# Mutating a minibinder against a YugN-like family protein

The target is a YugN-like family protein.

Target sequence: MIFENTGLVGLQSDLLYLDESAEKAGFIRWQWEYYRATYDCKIEDSAGGGDYFLRVNTRAVEGKLEKPDAVLAIEAVYLGKATFPHGLEYESSVPQTVLNTAGERILELKRLLEA

Starting binder: QVSLAGVEIREDGEPIAYVDKNFFDAAEFDEDGILRFNNRVELPDGTIAVYHIVFRLEDDEVRVISVER

Predicted structure:
């Protein structure tokens, strides 16, 4: 599912601060190249229904990801169910407990990036 | 390998990562059609490796030409 109205889309940070803030909020930089990075937060369904990833997509608006002072902007936030060893699907309904955890992680990341 | 949803990355026949199509939508392949890409993978022993993947854009298809850690 796509998370809309999170307050994250459009926030900017340098790469060093973004990596640190994401880690504090439970995310890890998962996939990246010179101009884009994906940050994932794994959320386990406590009822044993599988794993979900809260994914934050970013793009470089200044510099390249090889530099800690590159400036990244958040472009999208979405939540997917793990369906392949390393893939996601976005069509399934999401358990309320997973939605609650995702909301907490989003708010924490937003708080850190707005500090 | 090209799909509507993205590209699956394999090492020795084993899938290790999946890259969404939307990641490639704004990707900037160089003048030779090359994109250098990094993907974090948790290994079976619990350690974390970063794989370095090289993509090539060929005739509107994204092809994996190397996978190294």
């Amino acid at each position: 599912m796509i998370f809309e109205n999170t307050g994250l889309v459009g926030l900017q940070s340098d790469l060093l601060y973004l990596d640190e803030s994401a880690e504090k909020a439970g995310f890890i930089r998962w996939q990246w190249e010179y101009y884009r990075a994906t940050y994932d937060c794994k959320i386990e369904d406590s009822a044993g229904g599988g794993d979900y990833f809260l994914r934050v997509n970013t793009r470089a608006v200044e510099g390249k990801l090889e530099k800690p002072d590159a400036v990244l902007a958040i472009e999208a936030v979405y939540l997917g169910k793990a369906t392949f060893p390393h893939g996601l699907e976005y069509e399934s309904s999401v358990p309320q407990t997973v939605l609650n955890t995702a909301g907490e992680r989003i708010l924490e990341l937003k708080r850190l990036l707005e500090a | 390998q090209v799909s509507l949803a993205g590209v699956e990355i394999r090492e020795d026949g084993e899938p290790i990562a999946y890259v969404d199509k939307n990641f490639f939508d704004a990707a900037e392949f160089d003048e030779d059609g090359i994109l250098r890409f990094n993907n974090r993978v948790e290994l079976p022993d619990g350690t974390i490796a970063v794989y370095h993947i090289v993509f090539r854009l060929e005739d509107d298809e994204v092809r994996v030409i190397s996978v190294e850690r």

All structures and outcomes here are computed predictions, and none comes from an experiment.

## R40E

Binder Arg40 lies against target Ile28 and Trp30 and hydrogen bonds to the backbone of Arg29 and Trp30. Suppose R40E were present. Would predicted binding be poorer?

Yes, far poorer, and no reliable pose emerges. Glutamate can still pair through its backbone, so the loss probably reflects arginine's reach and hydrogen-bond donors, or its charge.

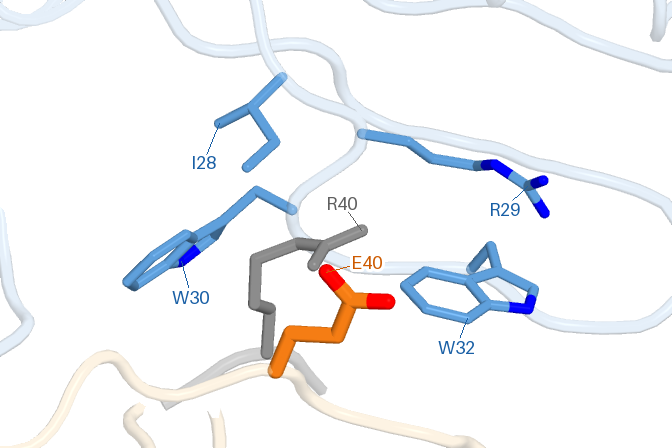
R40E is overlaid on the parent pose near Ile28, Arg29, Trp30 and Trp32, with the old side chain gray, the new one orange and target residues blue. Dashes in these pictures mark polar contacts in a single prediction; the text goes by what most predictions agree on, which may be fewer bonds.

## V50M

Binder Val50 rests on target Trp32. Does the V50M variant show enhanced predicted affinity over the parent sequence?

Yes, enhanced. Met50 keeps that contact, and its longer, flexible chain may fit the indole ring better. Binder Glu42 gains a salt bridge with target Lys42 and binder Ile48 meets target Trp30, although Arg40 leaves Ile28. V50M joins the parent sequence.

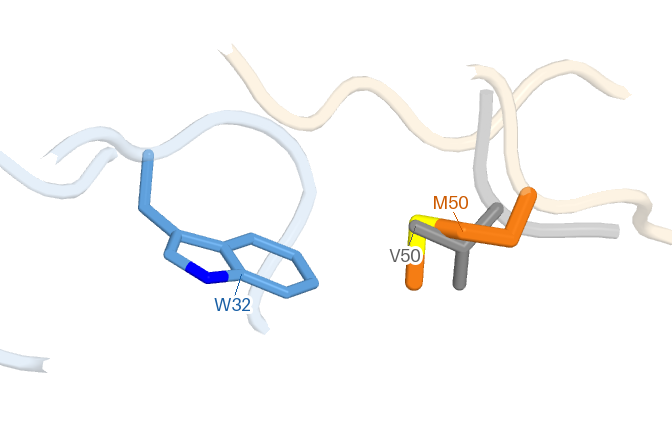
V50M is shown beside target Trp32.

## A27P

Binder Ala27, in a loop, grazes target Glu33. Is A27P a predicted upgrade?

Yes, an upgrade, and it is carried forward. Pro27 only brushes target Glu33 and Arg36, but binder Asp20 gains a backbone hydrogen bond to target Gln31 and a salt bridge with Arg55. Proline may stiffen the loop in a useful shape.

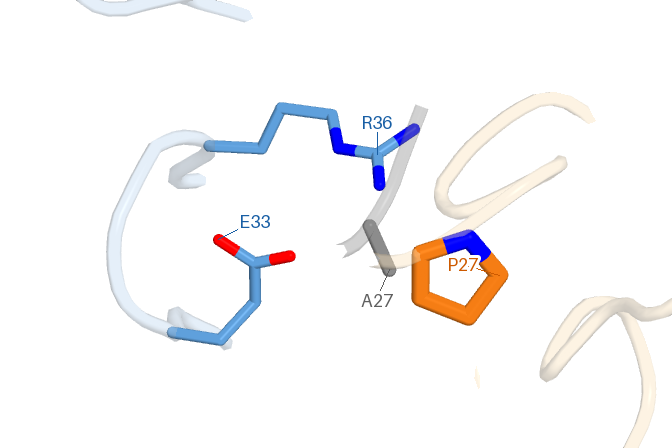
A27P is shown with target Glu33 and Arg36.

## L35M

Binder Leu35 lightly touches target Glu33 and Tyr34. What's the likely effect of L35M?

Likely no real change in binding, so leucine stays. Methionine sits more closely against both residues, and binder Glu28 gains a hydrogen bond to target Tyr35. The two similarly sized nonpolar side chains seem to serve equally well.

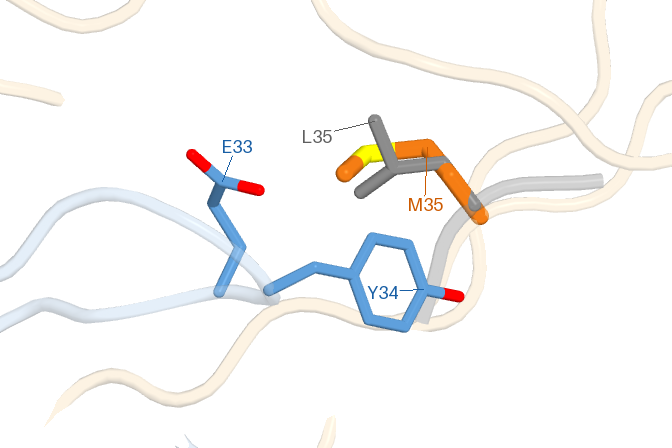
L35M is shown with target Glu33 and Tyr34.

## V19A/L35T

Binder Val19 skims target Gln31, as Leu35 does Glu33 and Tyr34. Would V19A/L35T make a poorer binder in the prediction?

Yes, a much poorer one. Neither smaller residue holds a contact, the pose shifts, and binder Asp20 loses its bond to Gln31. The larger side chains may support the binder's shape, but either mutation could be responsible.

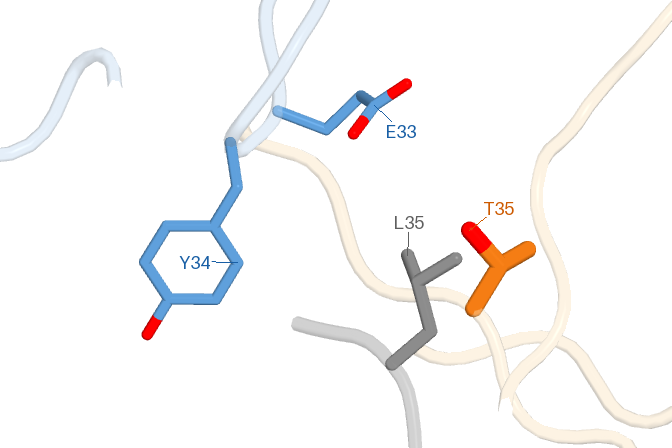
The L35T mutation is shown with target Glu33 and Tyr34.

## A26Q/F37H

Binder Ala26 just reaches target Arg36, while Phe37 covers target Gln31, Trp32 and Glu33. Is predicted affinity enhanced with A26Q/F37H?

No, it is sharply diminished. Gln26 remains marginal. His37 hydrogen bonds to Glu33 but leaves Trp32, as does binder Phe24. A polar ring may be a poor substitute here, though A26Q could contribute.

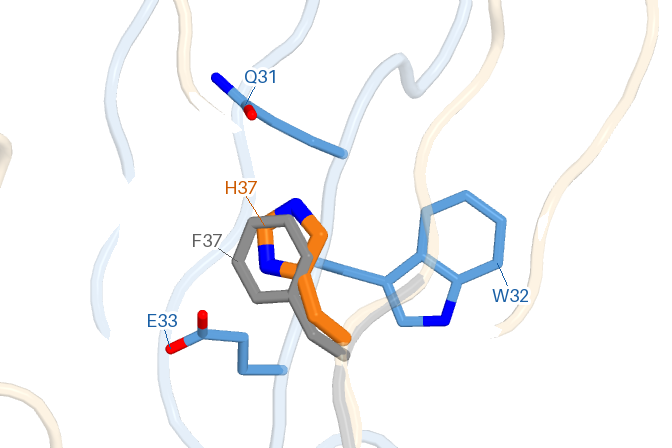
The F37H mutation is shown with target Gln31, Trp32 and Glu33.

## F37V/M50P

Binder Phe37 and Met50 both contact target Trp32. Is F37V/M50P an upgrade in the prediction?

No, a large downgrade. Val37 reaches only target Glu33, and Pro50 has no lasting contact. Uncovering Trp32 probably hurts, and proline may also distort its strand. The two effects cannot be separated.

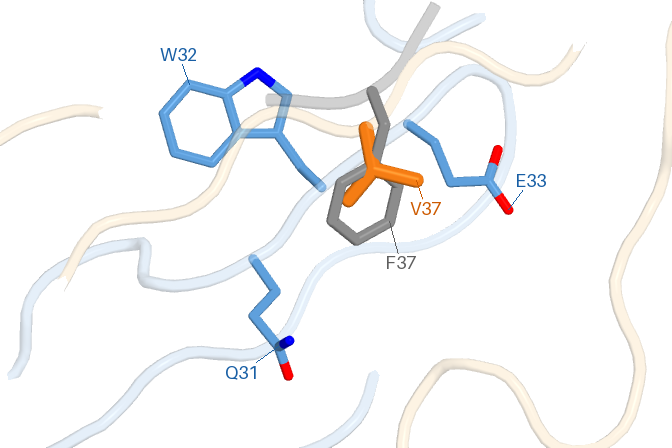
The F37V mutation is shown with target Gln31, Trp32 and Glu33.

## L35R/F37V

Binder Leu35 sits at the edge of target Glu33 and Tyr34, and Phe37 spans Gln31 through Glu33. What's the likely effect of L35R/F37V?

Likely a large loss in binding. Arg35 forms a salt bridge with Glu33 but approaches the positive target Arg36, while Val37 scarcely reaches Trp32 and Glu33. Repulsion, lost packing or both may outweigh the new bridge.

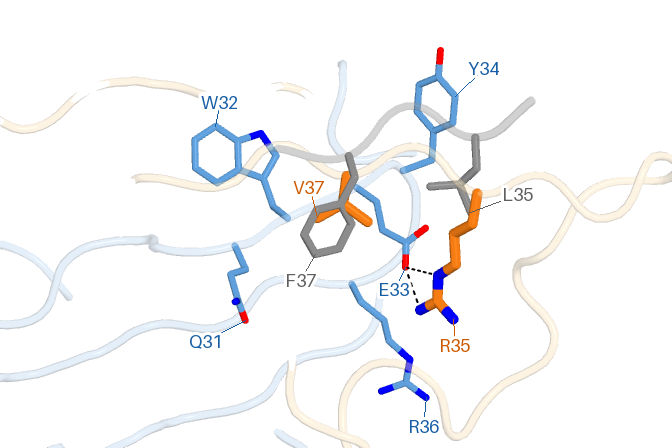
L35R/F37V is shown with target Gln31, Trp32, Glu33, Tyr34 and Arg36.

## F37L

Suppose F37L alone replaced the binder's ring over target Gln31, Trp32 and Glu33. Would modelled binding be poorer?

Yes, poorer. Leucine touches the same residues, yet binder Phe24 loses Trp32, binder Asn38 loses a hydrogen bond to it, and binder Arg36 loses one to target Tyr34. The flat ring may help position its neighbors.

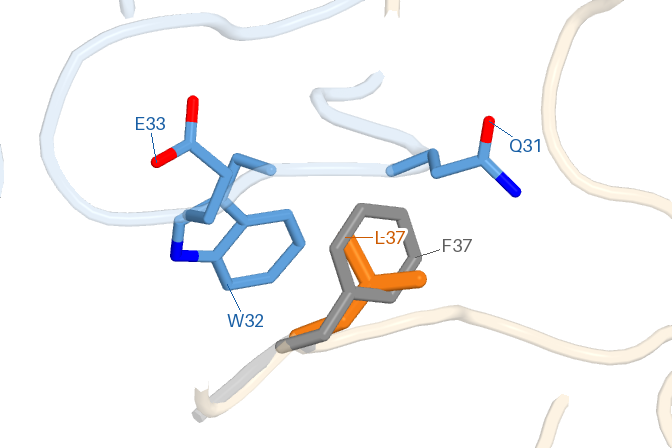
F37L is shown with target Gln31, Trp32 and Glu33.

## K21I

Binder Lys21 leans on target Tyr90. Does the K21I variant show enhanced predicted affinity?

No, diminished. Ile21 leaves Tyr90 and only grazes target Gln31. The pose shifts, breaking the salt bridge from binder Asp20 to target Arg55. A branched, nonpolar residue may suit this loop less well than flexible lysine.

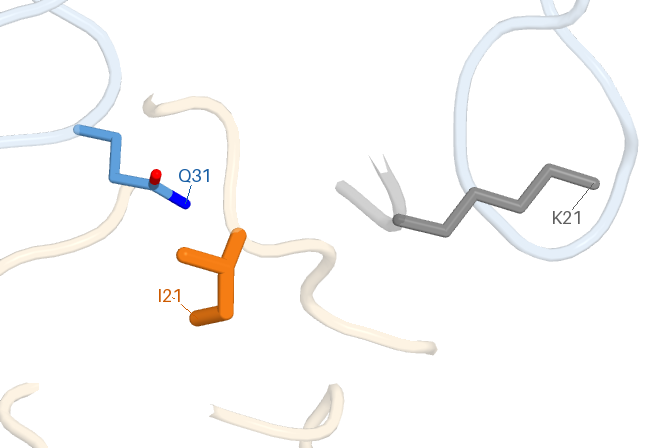
K21I is shown near target Gln31, with the parent binder overlaid on the variant's pose.

## V19F

Binder Val19 makes only glancing contact with target Gln31. Is V19F a predicted upgrade?

No, a downgrade. The ring gets no better hold on Gln31. Binder Asp20 loses its bond to that residue and its packing on Arg55, while binder Phe24 leaves target Trp32. The added bulk may displace the adjoining loop.

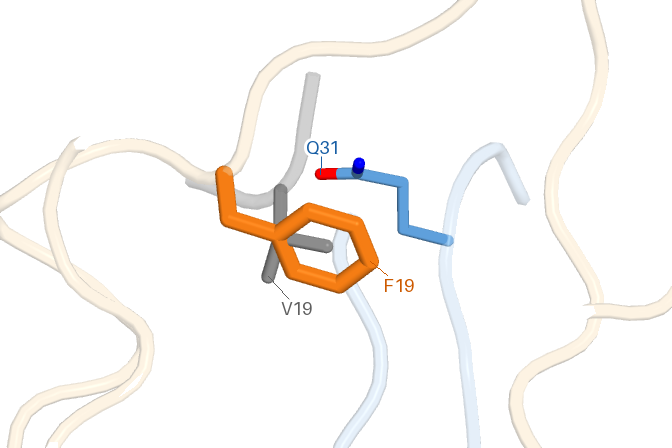
V19F is shown beside target Gln31.

## E28F

Binder Glu28 lies against target Tyr35. What's the likely effect of E28F?

Likely a loss in binding. Phe28 touches both Tyr35 and target Arg36, but binder Asn22 leaves target Tyr78, and binder Phe23 moves from Asn57 and Thr58 toward Gln31 and Trp32. This rearrangement, or losing a negative charge near arginines, may be the cost.

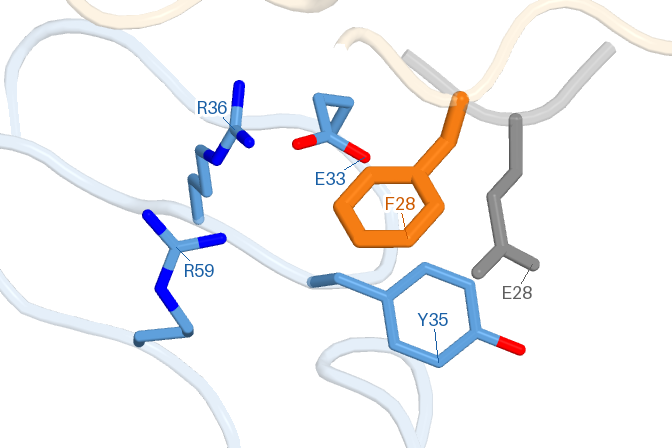
E28F is shown with target Glu33, Tyr35, Arg36 and Arg59.

## F37I

Binder Phe37 packs across target Gln31, Trp32 and Glu33. With F37I present, would the binder be predicted to bind more poorly?

Yes, more poorly. Ile37 keeps only Glu33, and binder Phe24 again loses Trp32. Together with the leucine result, this suggests that hydrophobicity alone cannot replace the ring's size and shape.

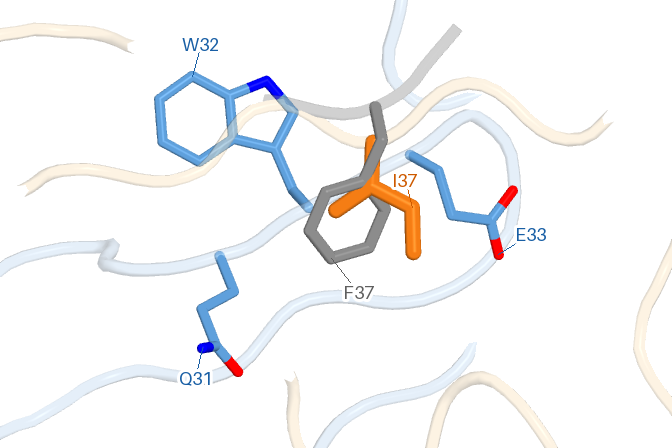
F37I is shown with target Gln31, Trp32 and Glu33.

## L35E

Binder Leu35 brushes target Glu33 and Tyr34. Does L35E enhance computed affinity over the parent sequence?

No, it is greatly diminished, with no dependable pose. A carboxylate could repel Glu33 or unsettle the binder's own packing. Either would fit the tolerance for neutral methionine.

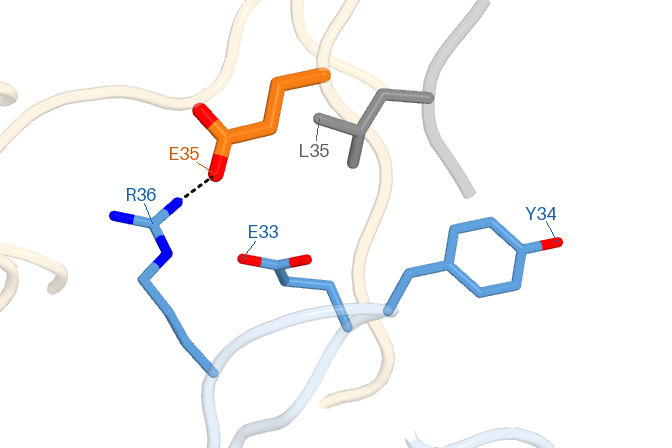
L35E is shown with target Glu33, Tyr34 and Arg36.

## V7I/H52R

Neither binder Val7 nor His52 keeps contact with the target. Is V7I/H52R a predicted upgrade?

Yes, an upgrade, and both mutations enter the parent sequence. The new residues also stay clear of the target. Elsewhere, binder Tyr18 gains contact with target Gly87, Asp20 hydrogen bonds to target Tyr90, and Leu35 settles on target Glu33. The effect seems indirect, and the contacts do not reveal which mutation causes it.

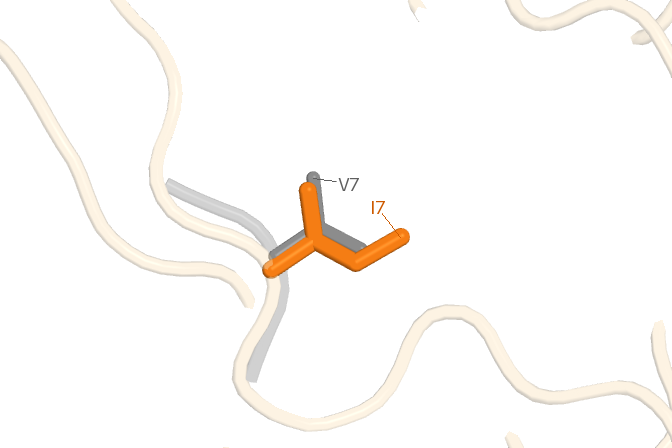
V7I is shown with no target residue near enough to draw.

## I16R/A17F

Binder Ile16 and Ala17 each graze target Pro85. What's the likely effect of I16R/A17F?

Likely a large loss in binding. Neither replacement holds a contact, the pose shifts, and binder Tyr18 and Asp20 lose their backbone bonds to target Gln31. One or both larger side chains may disturb this strand.

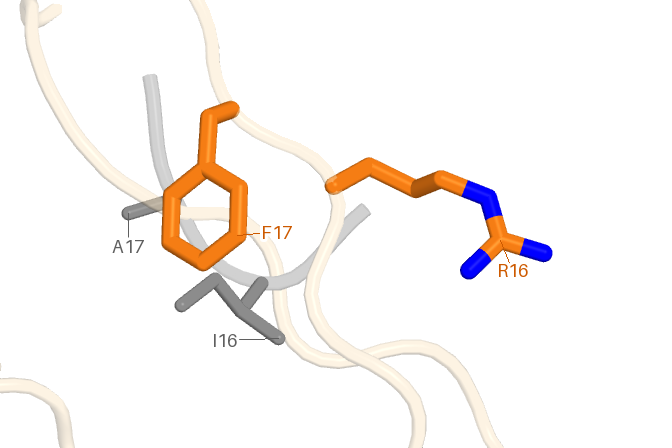
I16R/A17F is shown with the parent binder overlaid on the variant's pose and no target residue within drawing range.

## N38P

Binder Asn38 pairs backbone to backbone with target Trp32, adds another hydrogen bond to its backbone and packs against it. Suppose N38P were present. Would predicted binding be poorer?

Yes, far poorer, and no convincing pose is found. Proline lacks both a backbone NH and asparagine's side-chain amide, so it probably breaks the pairing between binder and target strands.

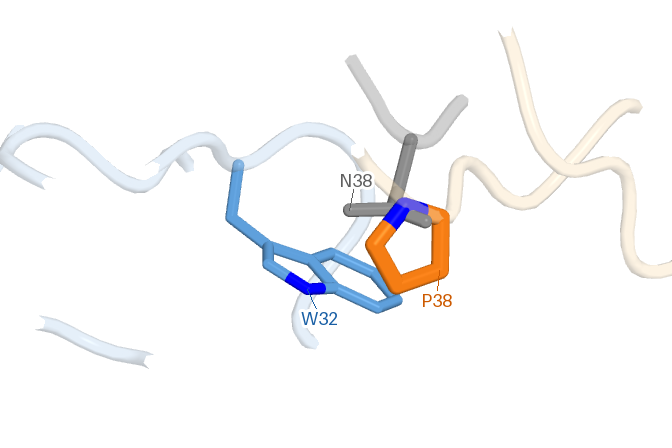
N38P is shown beside target Trp32.

## F24Q/I48F

Binder Phe24 nestles among target Gln31, Trp32, Glu33, Arg36 and Thr38, while binder Ile48 contacts target Trp30. Does the F24Q/I48F variant show enhanced predicted affinity?

No, diminished. Gln24 keeps no stable contact, and Phe48 touches target Ile28 instead of Trp30. Vacating the ring's site is a plausible cause, but neither mutation is tested alone.

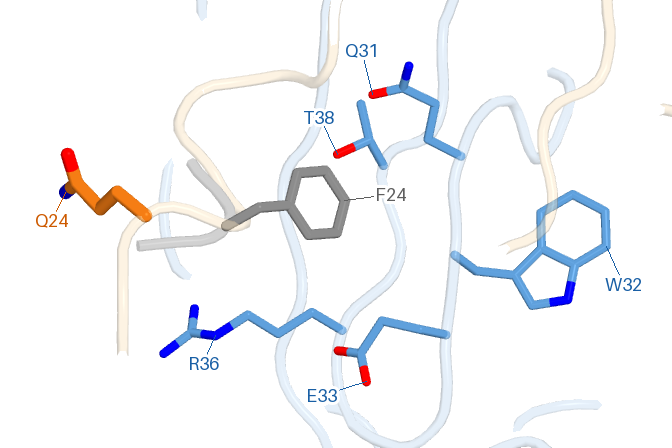
The F24Q mutation is shown with target Gln31, Trp32, Glu33, Arg36 and Thr38.

## What this target wants from a binder

The best design carries V7I/A27P/V50M/H52R. It is predicted to bind far better than the starting binder, with a confidently modelled interface.

Final sequence: QVSLAGIEIREDGEPIAYVDKNFFDAPEFDEDGILRFNNRVELPDGTIAMYRIVFRLEDDEVRVISVER

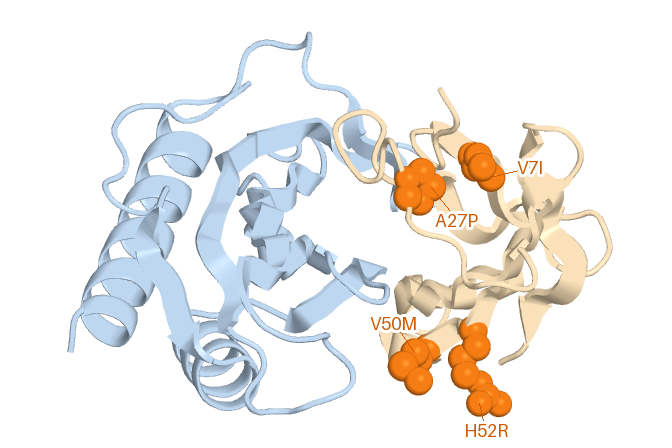
The final complex shows the target in pale blue, the binder in pale orange and side chains that differ from the start as orange spheres.

The predictions favor a binder strand paired with the backbone of target Trp30 and Trp32, with asparagine at binder position 38 and arginine at 40. Around target Trp32, they favor phenylalanine at 37, methionine at 50 and probably phenylalanine at 24. Position 35, beside target Glu33 and Tyr34, suits leucine or methionine.

In the binder's loop, the predictions favor Lys21, Pro27 and Glu28, and the better designs keep Asp20 bonded to target Gln31 and Arg55. Keeping Val19, and the Ile7/Arg52 pair away from the interface, appears to help indirectly.

They disfavor proline in the pairing strand, glutamate at 35 or 40, smaller side chains at 37, and added bulk at 19 or in the 16–17 pair. A new contact seldom appears to pay for disturbing the packing at target Trp32 or the bonds to Gln31.